# Designing a minibinder against acylphosphatase

The target is acylphosphatase, a small enzyme that hydrolyses acyl phosphates. Its binding site here spans a helix and neighbouring loops and strands.

Target sequence: MNQTKPVKKHVYISGRVQGVGFRSFLKSNAARIGINGWVKNLPDGRVEAVFAGEKEKVARILQLAKEGPAWARVDNIEEEDQPYKNDYNGFKIKF

Starting minibinder, 83 residues: QSLYDYYFMVDNANDVLEVAAFTGDEEKIKDFAKKKIKYIKEQLGGLSKKELKKLLKKGLKELDTDDEEIKEKVAKIMMDALN

A model of the two together, with the target as the first chain:
């Protein structure tokens, strides 16, 4: 499938994004969509994540991250493309 | 109870897990859990205590660790703080 070539996005999410269900929101949606990777809270108040999978599916989880769960306020998302290496099994919350 | 209440509870339970994973000081874990329970009650103020307990039990099943000992410790501490 031509547009299903896997991609990997490394993101930093800023705003009121910790303590509002953001990690669980992303984990649940990543599992439903079929996204591998991880998400964690950073000591500086941001959420850091890696989304790996088909290009269209990664675009979908990124759009959900921009919206966030109901209590979140997403102020900015910094995105970086990374080489895909099939490094992940499922989507996990990291500490 | 909305899906967002569930996500909210799971994340806040995993925050207590994170503290428990970094420190062996049980009093520090208990103090943090009490603060988190207070925060949860404030944000989910429309839920009864019974509804909060049910939701917390669901969230505690989703603690993101394979360490059953720490999982049981966090669950006990958070349930005690809610009572």
């Amino acid at each position: 499938m031509n547009q299903t070539k896997p991609v990997k996005k490394h993101v930093y999410i800023s705003g009121r994004v910790q303590g509002v269900g953001f990690r669980s929101f992303l984990k649940s949606n990543a599992a439903r969509i079929g996204i591998n990777g991880w998400v964690k809270n950073l000591p500086d108040g941001r959420v850091e994540a890696v989304f790996a999978g088909e290009k269209e599916k990664v675009a979908r989880i990124l759009q959900l991250a921009k919206e966030g769960p109901a209590w979140a306020r997403v102020d900015n998302i910094e995105e970086e493309d990374q080489p895909y290496k099939n490094d992940y099994n499922g989507f996990k919350i990291k500490f | 109870q909305s899906l967002y209440d569930y996500y909210f509870m799971v994340d806040n339970a995993n925050d207590v897990l994170e503290v428990a994973a970094f420190t062996g000081d049980e009093e520090k874990i208990k103090d943090f859990a009490k603060k988190k329970i207070k925060y949860i009650k404030e944000q989910l103020g429309g839920l009864s205590k019974k509804e909060l307990k049910k939701l917390l039990k669901k969230g505690l099943k989703e603690l993101d660790t394979d360490d059953e000992e720490i999982k049981e410790k966090v669950a006990k501490i958070m349930m005690d703080a809610l009572n």

On the target, the loop from Gln18 to Gly21 leads into a helix carrying Phe22 to Asn29. Pro69, Ala70 and Trp71 form one flank, and Asn41, Ile93 and Phe95 the other.

Every structure and binding outcome here comes from computation rather than measurement. Each design is made from, and compared with, the parent sequence, meaning the best so far.

## The target helix and its flanks

Q: What happens to binding when the binder carries glutamine in place of Tyr7 and threonine in place of Asp64?

A: Predicted binding deteriorates sharply. In the parent sequence, Tyr7 of the first helix lies against target Gly21, Ser24, Phe25 and Ser28, hydrogen bonding to the last. Asp64, in a binder loop, forms a salt bridge with target Lys27 and a hydrogen bond to the Ile93 backbone. The variant cannot be placed reliably, and neither mutation can be blamed alone.

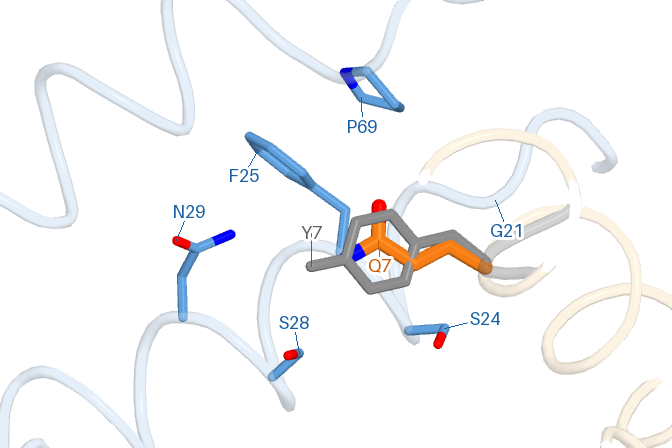
Glutamine (orange) in place of Tyr7 (gray), overlaid on the parent pose, with target residues including Phe25 and Ser28 in blue. Dashes in these pictures mark polar contacts in a single prediction; a bond that most other predictions lack is treated as absent in the text.

Q: Do serine in place of Tyr7 and methionine in place of Val10 favour or disfavour binding?

A: They strongly disfavour predicted binding. Binder Val10 originally touches target Ser24. No dependable pose emerges, but serine is probably too small to cover the surface under the tyrosine ring.

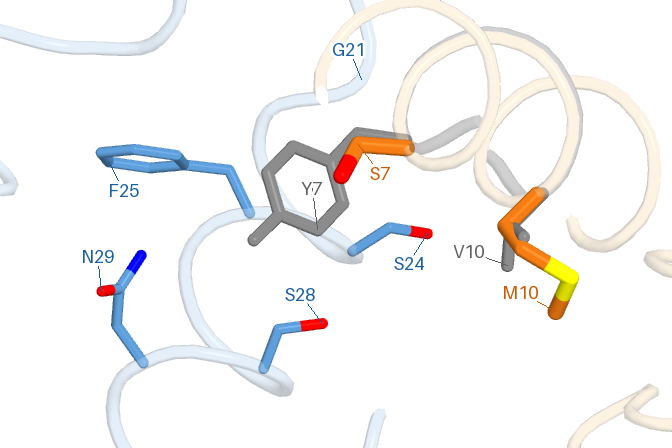
Serine in place of Tyr7 and methionine in place of Val10, with target Ser24, Phe25 and Ser28.

Q: With isoleucine in place of Tyr7 and tryptophan in place of Asn14, would binding suffer?

A: Yes, it is predicted to suffer. Binder Asn14 originally rests on target Phe95, and the new contacts are uncertain. Both replacements are hydrophobic, which alone seems insufficient.

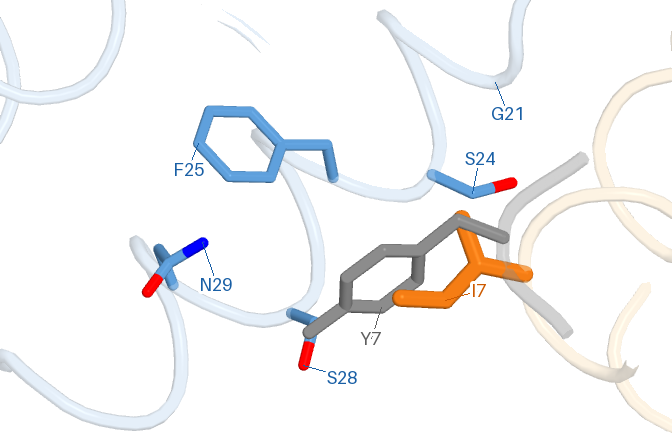
Isoleucine in place of Tyr7, with target Ser24, Phe25 and Ser28.

Q: What happens with glutamate in place of both Tyr4 and Asp5?

A: Predicted binding improves, and this becomes the parent sequence. Early in the binder's first helix, Tyr4 touches target Phe25, Pro69 and Ala70, whereas Glu4 keeps only Ala70. Binder Glu5 settles against target Trp71, which Asp5 only grazes. That longer reach may help, though the mutations are not tested separately.

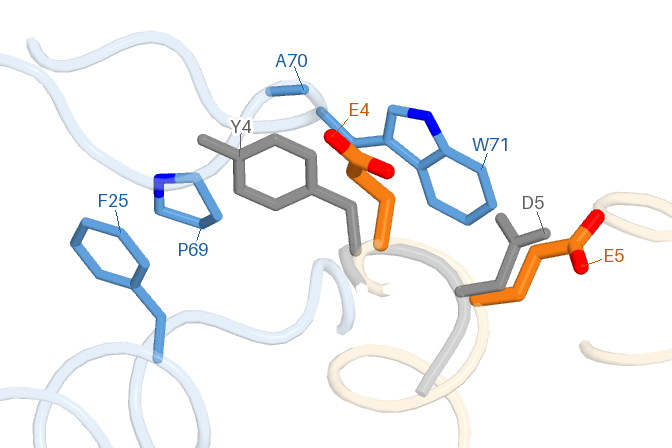
Glutamate in place of Tyr4 and Asp5, with target Phe25, Pro69, Ala70 and Trp71.

## Around target Arg23 and Gly19

Q: Does serine in place of Glu18 favour or disfavour binding?

A: It disfavours predicted binding. Both side chains reach target Phe95 from the first helix, but only glutamate forms a salt bridge with target Arg23. Losing that charge pairing is the likely cost.

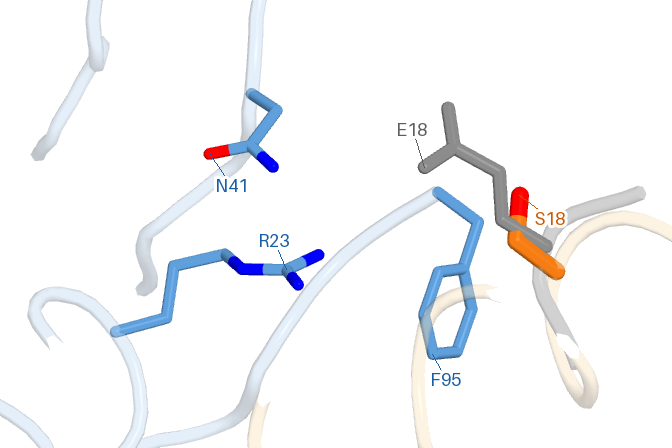
Serine in place of Glu18, with target Arg23 and Phe95.

Q: With glutamate in place of Asp11 and glutamine in place of Asp64, would binding suffer?

A: Yes, predicted binding suffers badly, and no reliable pose remains. Binder Asp11 pairs with target Arg23 and hydrogen bonds to the backbone from Gly21 to Ser24. Exposed amides at the start of a helix suit a carboxylate, and glutamate may be too long to fit them. However, binder Gln64 also gives up the charge that pairs with target Lys27.

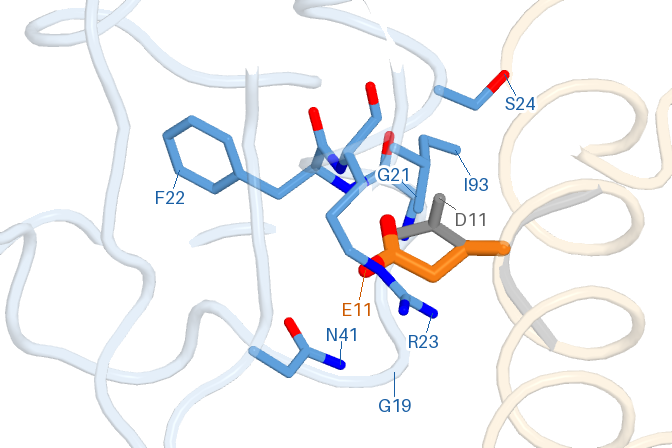
Glutamate in place of Asp11, overlaid on the parent pose, with target Gly21 to Ser24.

Q: What happens when the binder carries lysine in place of Tyr39?

A: Predicted binding improves greatly, and the mutation is kept. Tyr39, on the binder's second helix, hydrogen bonds to the backbone of target Gly19, while lysine finds no lasting partner here. Target Trp71 gains contact with binder Glu4 and Gln43 but loses Leu44. These shifts do not readily explain so large a gain.

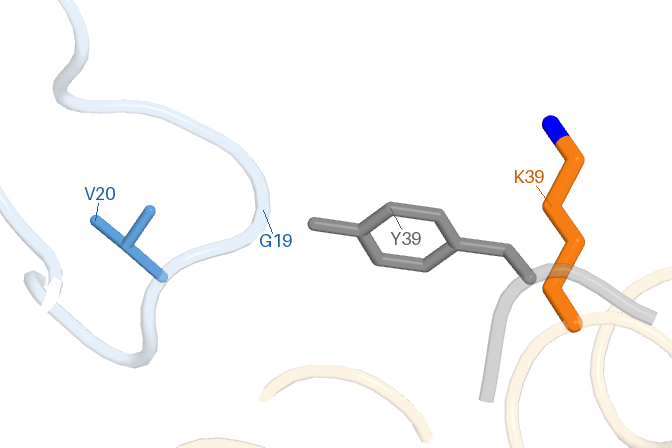
Lysine in place of Tyr39, with target Gly19 and Val20.

## The aromatic surfaces of target Trp71, Phe25 and Phe95

Q: Does serine in place of Glu5 favour or disfavour binding?

A: It is predicted to do neither, so Glu5 stays. Serine only brushes target Trp71, suggesting that glutamate's fuller contact matters little in this parent sequence.

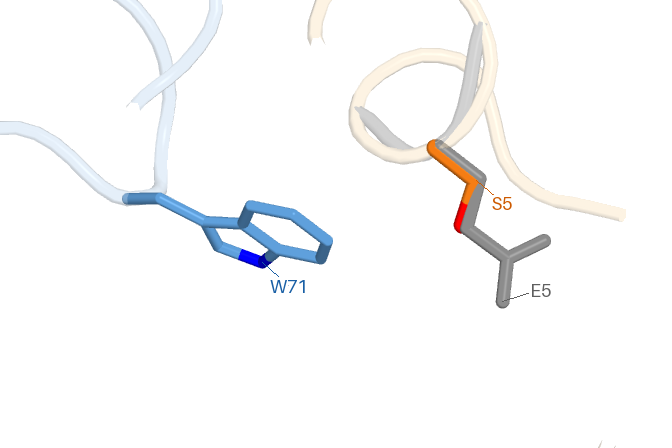
Serine in place of Glu5, with target Trp71.

Q: With leucine in place of Tyr7, would binding suffer?

A: Yes, predicted binding falls steeply. Leucine still meets target Ser24 and Phe25, and its backbone hydrogen bonds to Ser24, but it misses Gly21. Binder Glu5 also leaves target Trp71. A flat ring probably covers this helix face better than a branched chain.

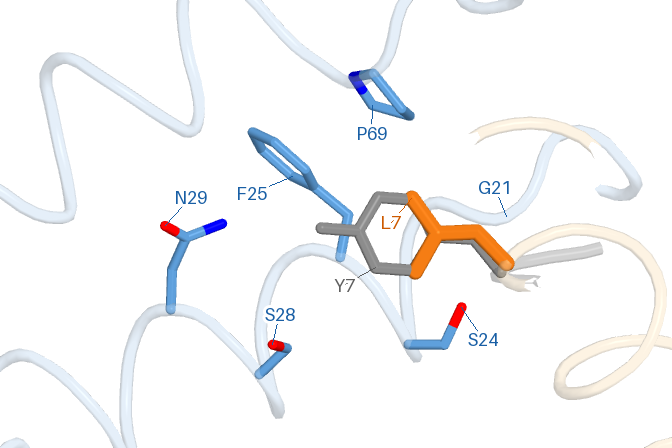
Leucine in place of Tyr7, with target Gly21, Ser24 and Phe25.

Q: What happens with isoleucine in place of Asn14?

A: Predicted binding deteriorates. This position trades target Phe95 for Arg23 and Ile93, while binder Ala21 and Phe22 pick up Phe95. Binder Asp11 loses its hydrogen bond to the backbone of the target's Phe22, so isoleucine may be disturbing the neighbouring polar network.

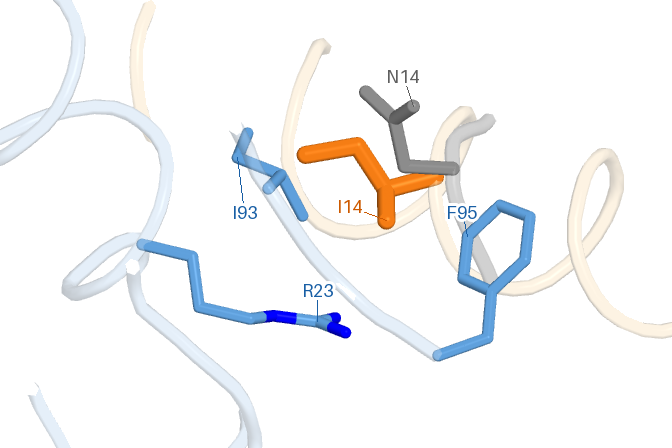
Isoleucine in place of Asn14, with target Arg23, Ile93 and Phe95.

Q: Do tyrosine in place of Phe8 and methionine in place of Asp64 favour or disfavour binding?

A: They heavily disfavour predicted binding. Binder Tyr8 keeps phenylalanine's contacts with target Gly19 and Trp71 and adds Val20. Methionine lies against target Lys27, Lys92 and Ile93, but without the salt bridge or the backbone hydrogen bond. Those losses are a plausible cause, although the added hydroxyl could contribute.

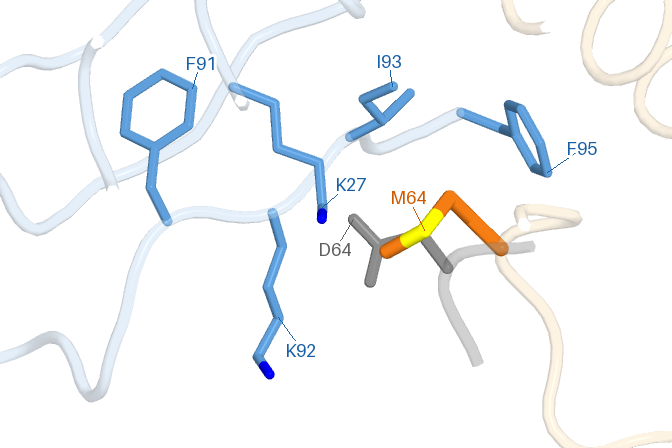
Methionine in place of Asp64, with target Lys27, Lys92 and Ile93.

Q: With tyrosine in place of Leu17, would binding suffer?

A: Yes, a large loss is predicted. Either residue touches target Phe95 from the first helix, but binder Asp64 loses its packing against target Ile93, and binder Glu5 leaves Trp71. The larger ring may shift how the binder sits.

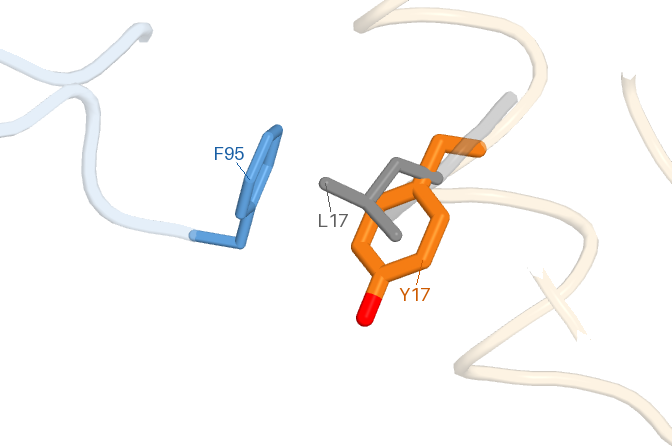
Tyrosine in place of Leu17, with target Phe95.

Q: What happens with threonine in place of Tyr7?

A: Predicted binding deteriorates severely, leaving no trustworthy pose. Threonine presumably cannot span target Gly21, Ser24 and Phe25. Like the other replacements tried here, it lacks an aromatic ring.

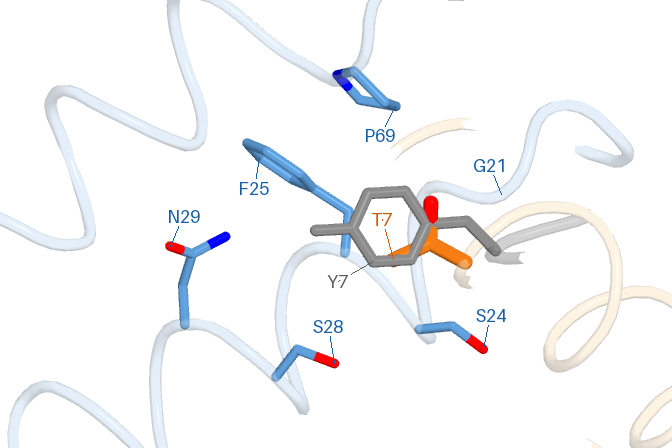
Threonine in place of Tyr7, with target Gly21, Ser24 and Phe25.

Q: Does leucine in place of Ala21 favour or disfavour binding?

A: It favours predicted binding and joins the parent sequence. Alanine, late in the binder's first helix, makes no consistent contact. Leucine reaches target Phe95, probably burying more of that hydrophobic ring.

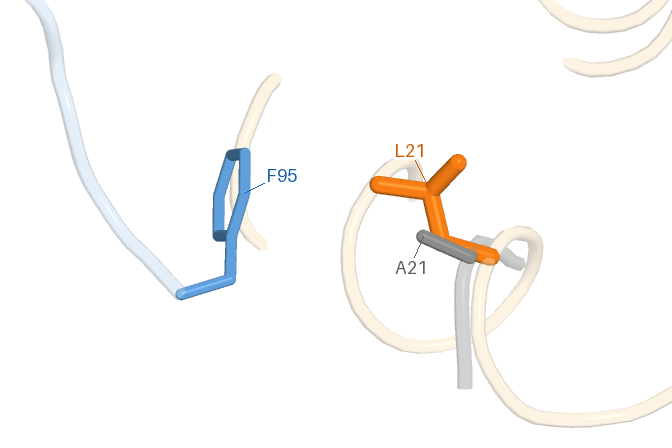
Leucine in place of Ala21, with target Phe95.

## From target Ser24 across to Trp71

Q: With histidine in place of Val10 and lysine in place of the binder's Phe22, would binding suffer?

A: No, it is predicted to improve, and both mutations are kept. Histidine retains valine's contact with target Ser24 and adds a hydrogen bond, while lysine largely gives up phenylalanine's contact with target Phe95. Binder Tyr7 and Phe8 gain contacts, and Asp11 loses its bonds to the backbone of target Arg23 and Ser24. A polar partner may suit Ser24, but neither mutation earns sole credit.

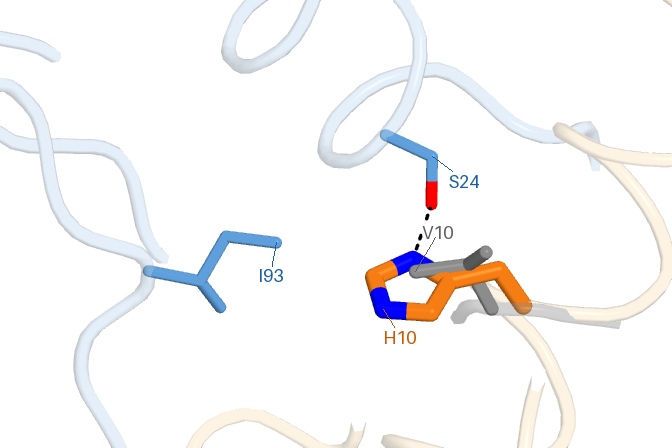
Histidine in place of Val10, with target Ser24 and Ile93.

Q: What happens with phenylalanine in place of Gln43?

A: Predicted binding stays about level, so Gln43 remains. Both residues lean on target Trp71 from the second helix, and a ring seems to add nothing.

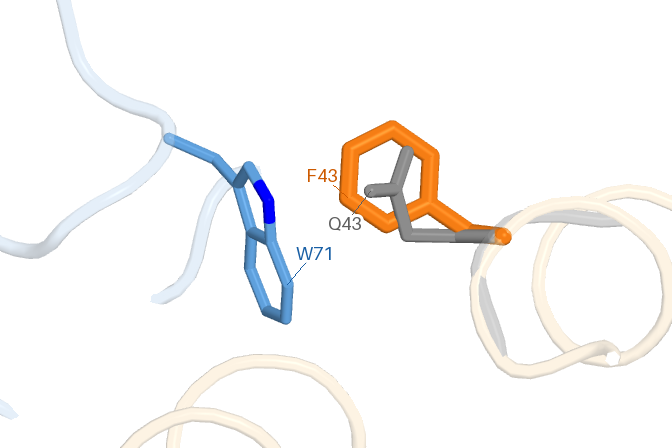
Phenylalanine in place of Gln43, with target Trp71.

Q: Do lysine in place of Asp11 and tryptophan in place of Leu44 favour or disfavour binding?

A: They strongly disfavour predicted binding, and the pose is unresolved. In the parent sequence, Asp11 now bonds to the target backbone from Gly19 to Phe22 and still pairs with Arg23. A positive lysine should suit neither role. Tryptophan might also crowd target Trp71, which binder Leu44 touches.

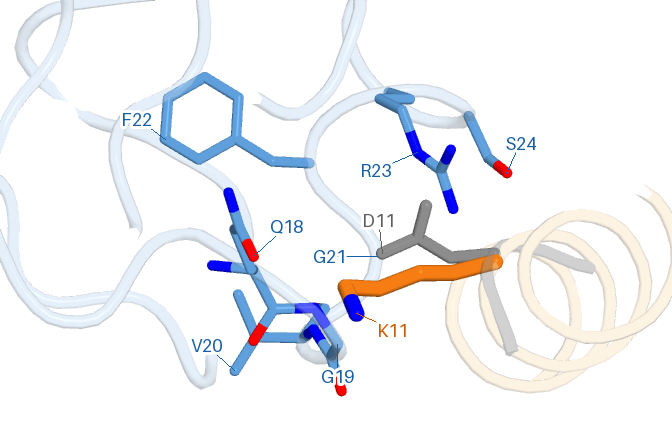
Lysine in place of Asp11, overlaid on the parent pose, with target Gln18 to Ser24.

Q: With isoleucine in place of Leu44, would binding suffer?

A: No, it is predicted to hold roughly steady, and Leu44 stays. Isoleucine loses contact with target Trp71, so this second-helix contact appears dispensable.

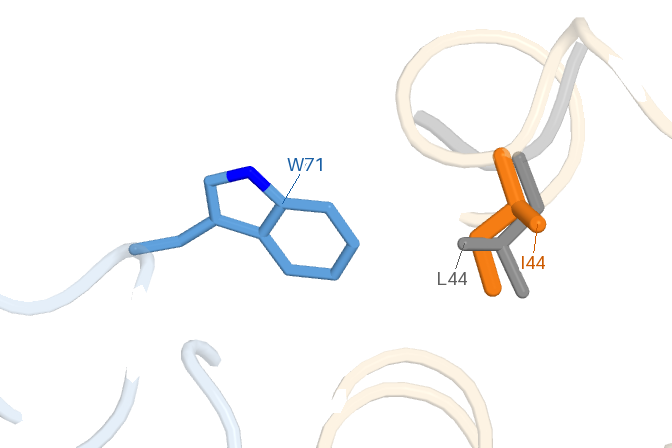
Isoleucine in place of Leu44, with target Trp71.

## The whole interface

The best design carries Glu4, Glu5, His10, Leu21, Lys22 and Lys39, and is predicted to bind far better than the start.

Its sequence: QSLEEYYFMHDNANDVLEVALKTGDEEKIKDFAKKKIKKIKEQLGGLSKKELKKLLKKGLKELDTDDEEIKEKVAKIMMDALN

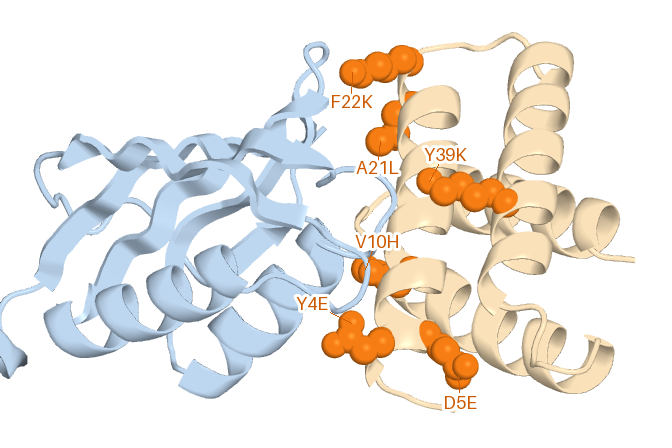
The final complex, with the target pale blue, the binder pale orange and the mutated side chains as orange spheres.

The predictions favour an interface carried mainly by the binder's first helix. They point to an aromatic Tyr7 across the target helix, and a short, acidic Asp11 against the backbone at its start. Binder Asp11, Asp15 and Glu18 pair with target Arg23, and Asp64 with target Lys27, although only Glu18 is tested alone. Leucines at binder positions 17 and 21 suit target Phe95.

They also favour binder Lys39, which hydrogen bonds to the backbone of target Gly19 in the final model, and the pairs Glu4 with Glu5 and His10 with Lys22. Binder positions 5, 43 and 44, beside target Trp71, each tolerate a single mutation. In the binder, the predictions argue against removing the ring at 7, altering the acids at 11, 18 or 64, placing bulky hydrophobic residues at 14, or enlarging Leu17 to tyrosine.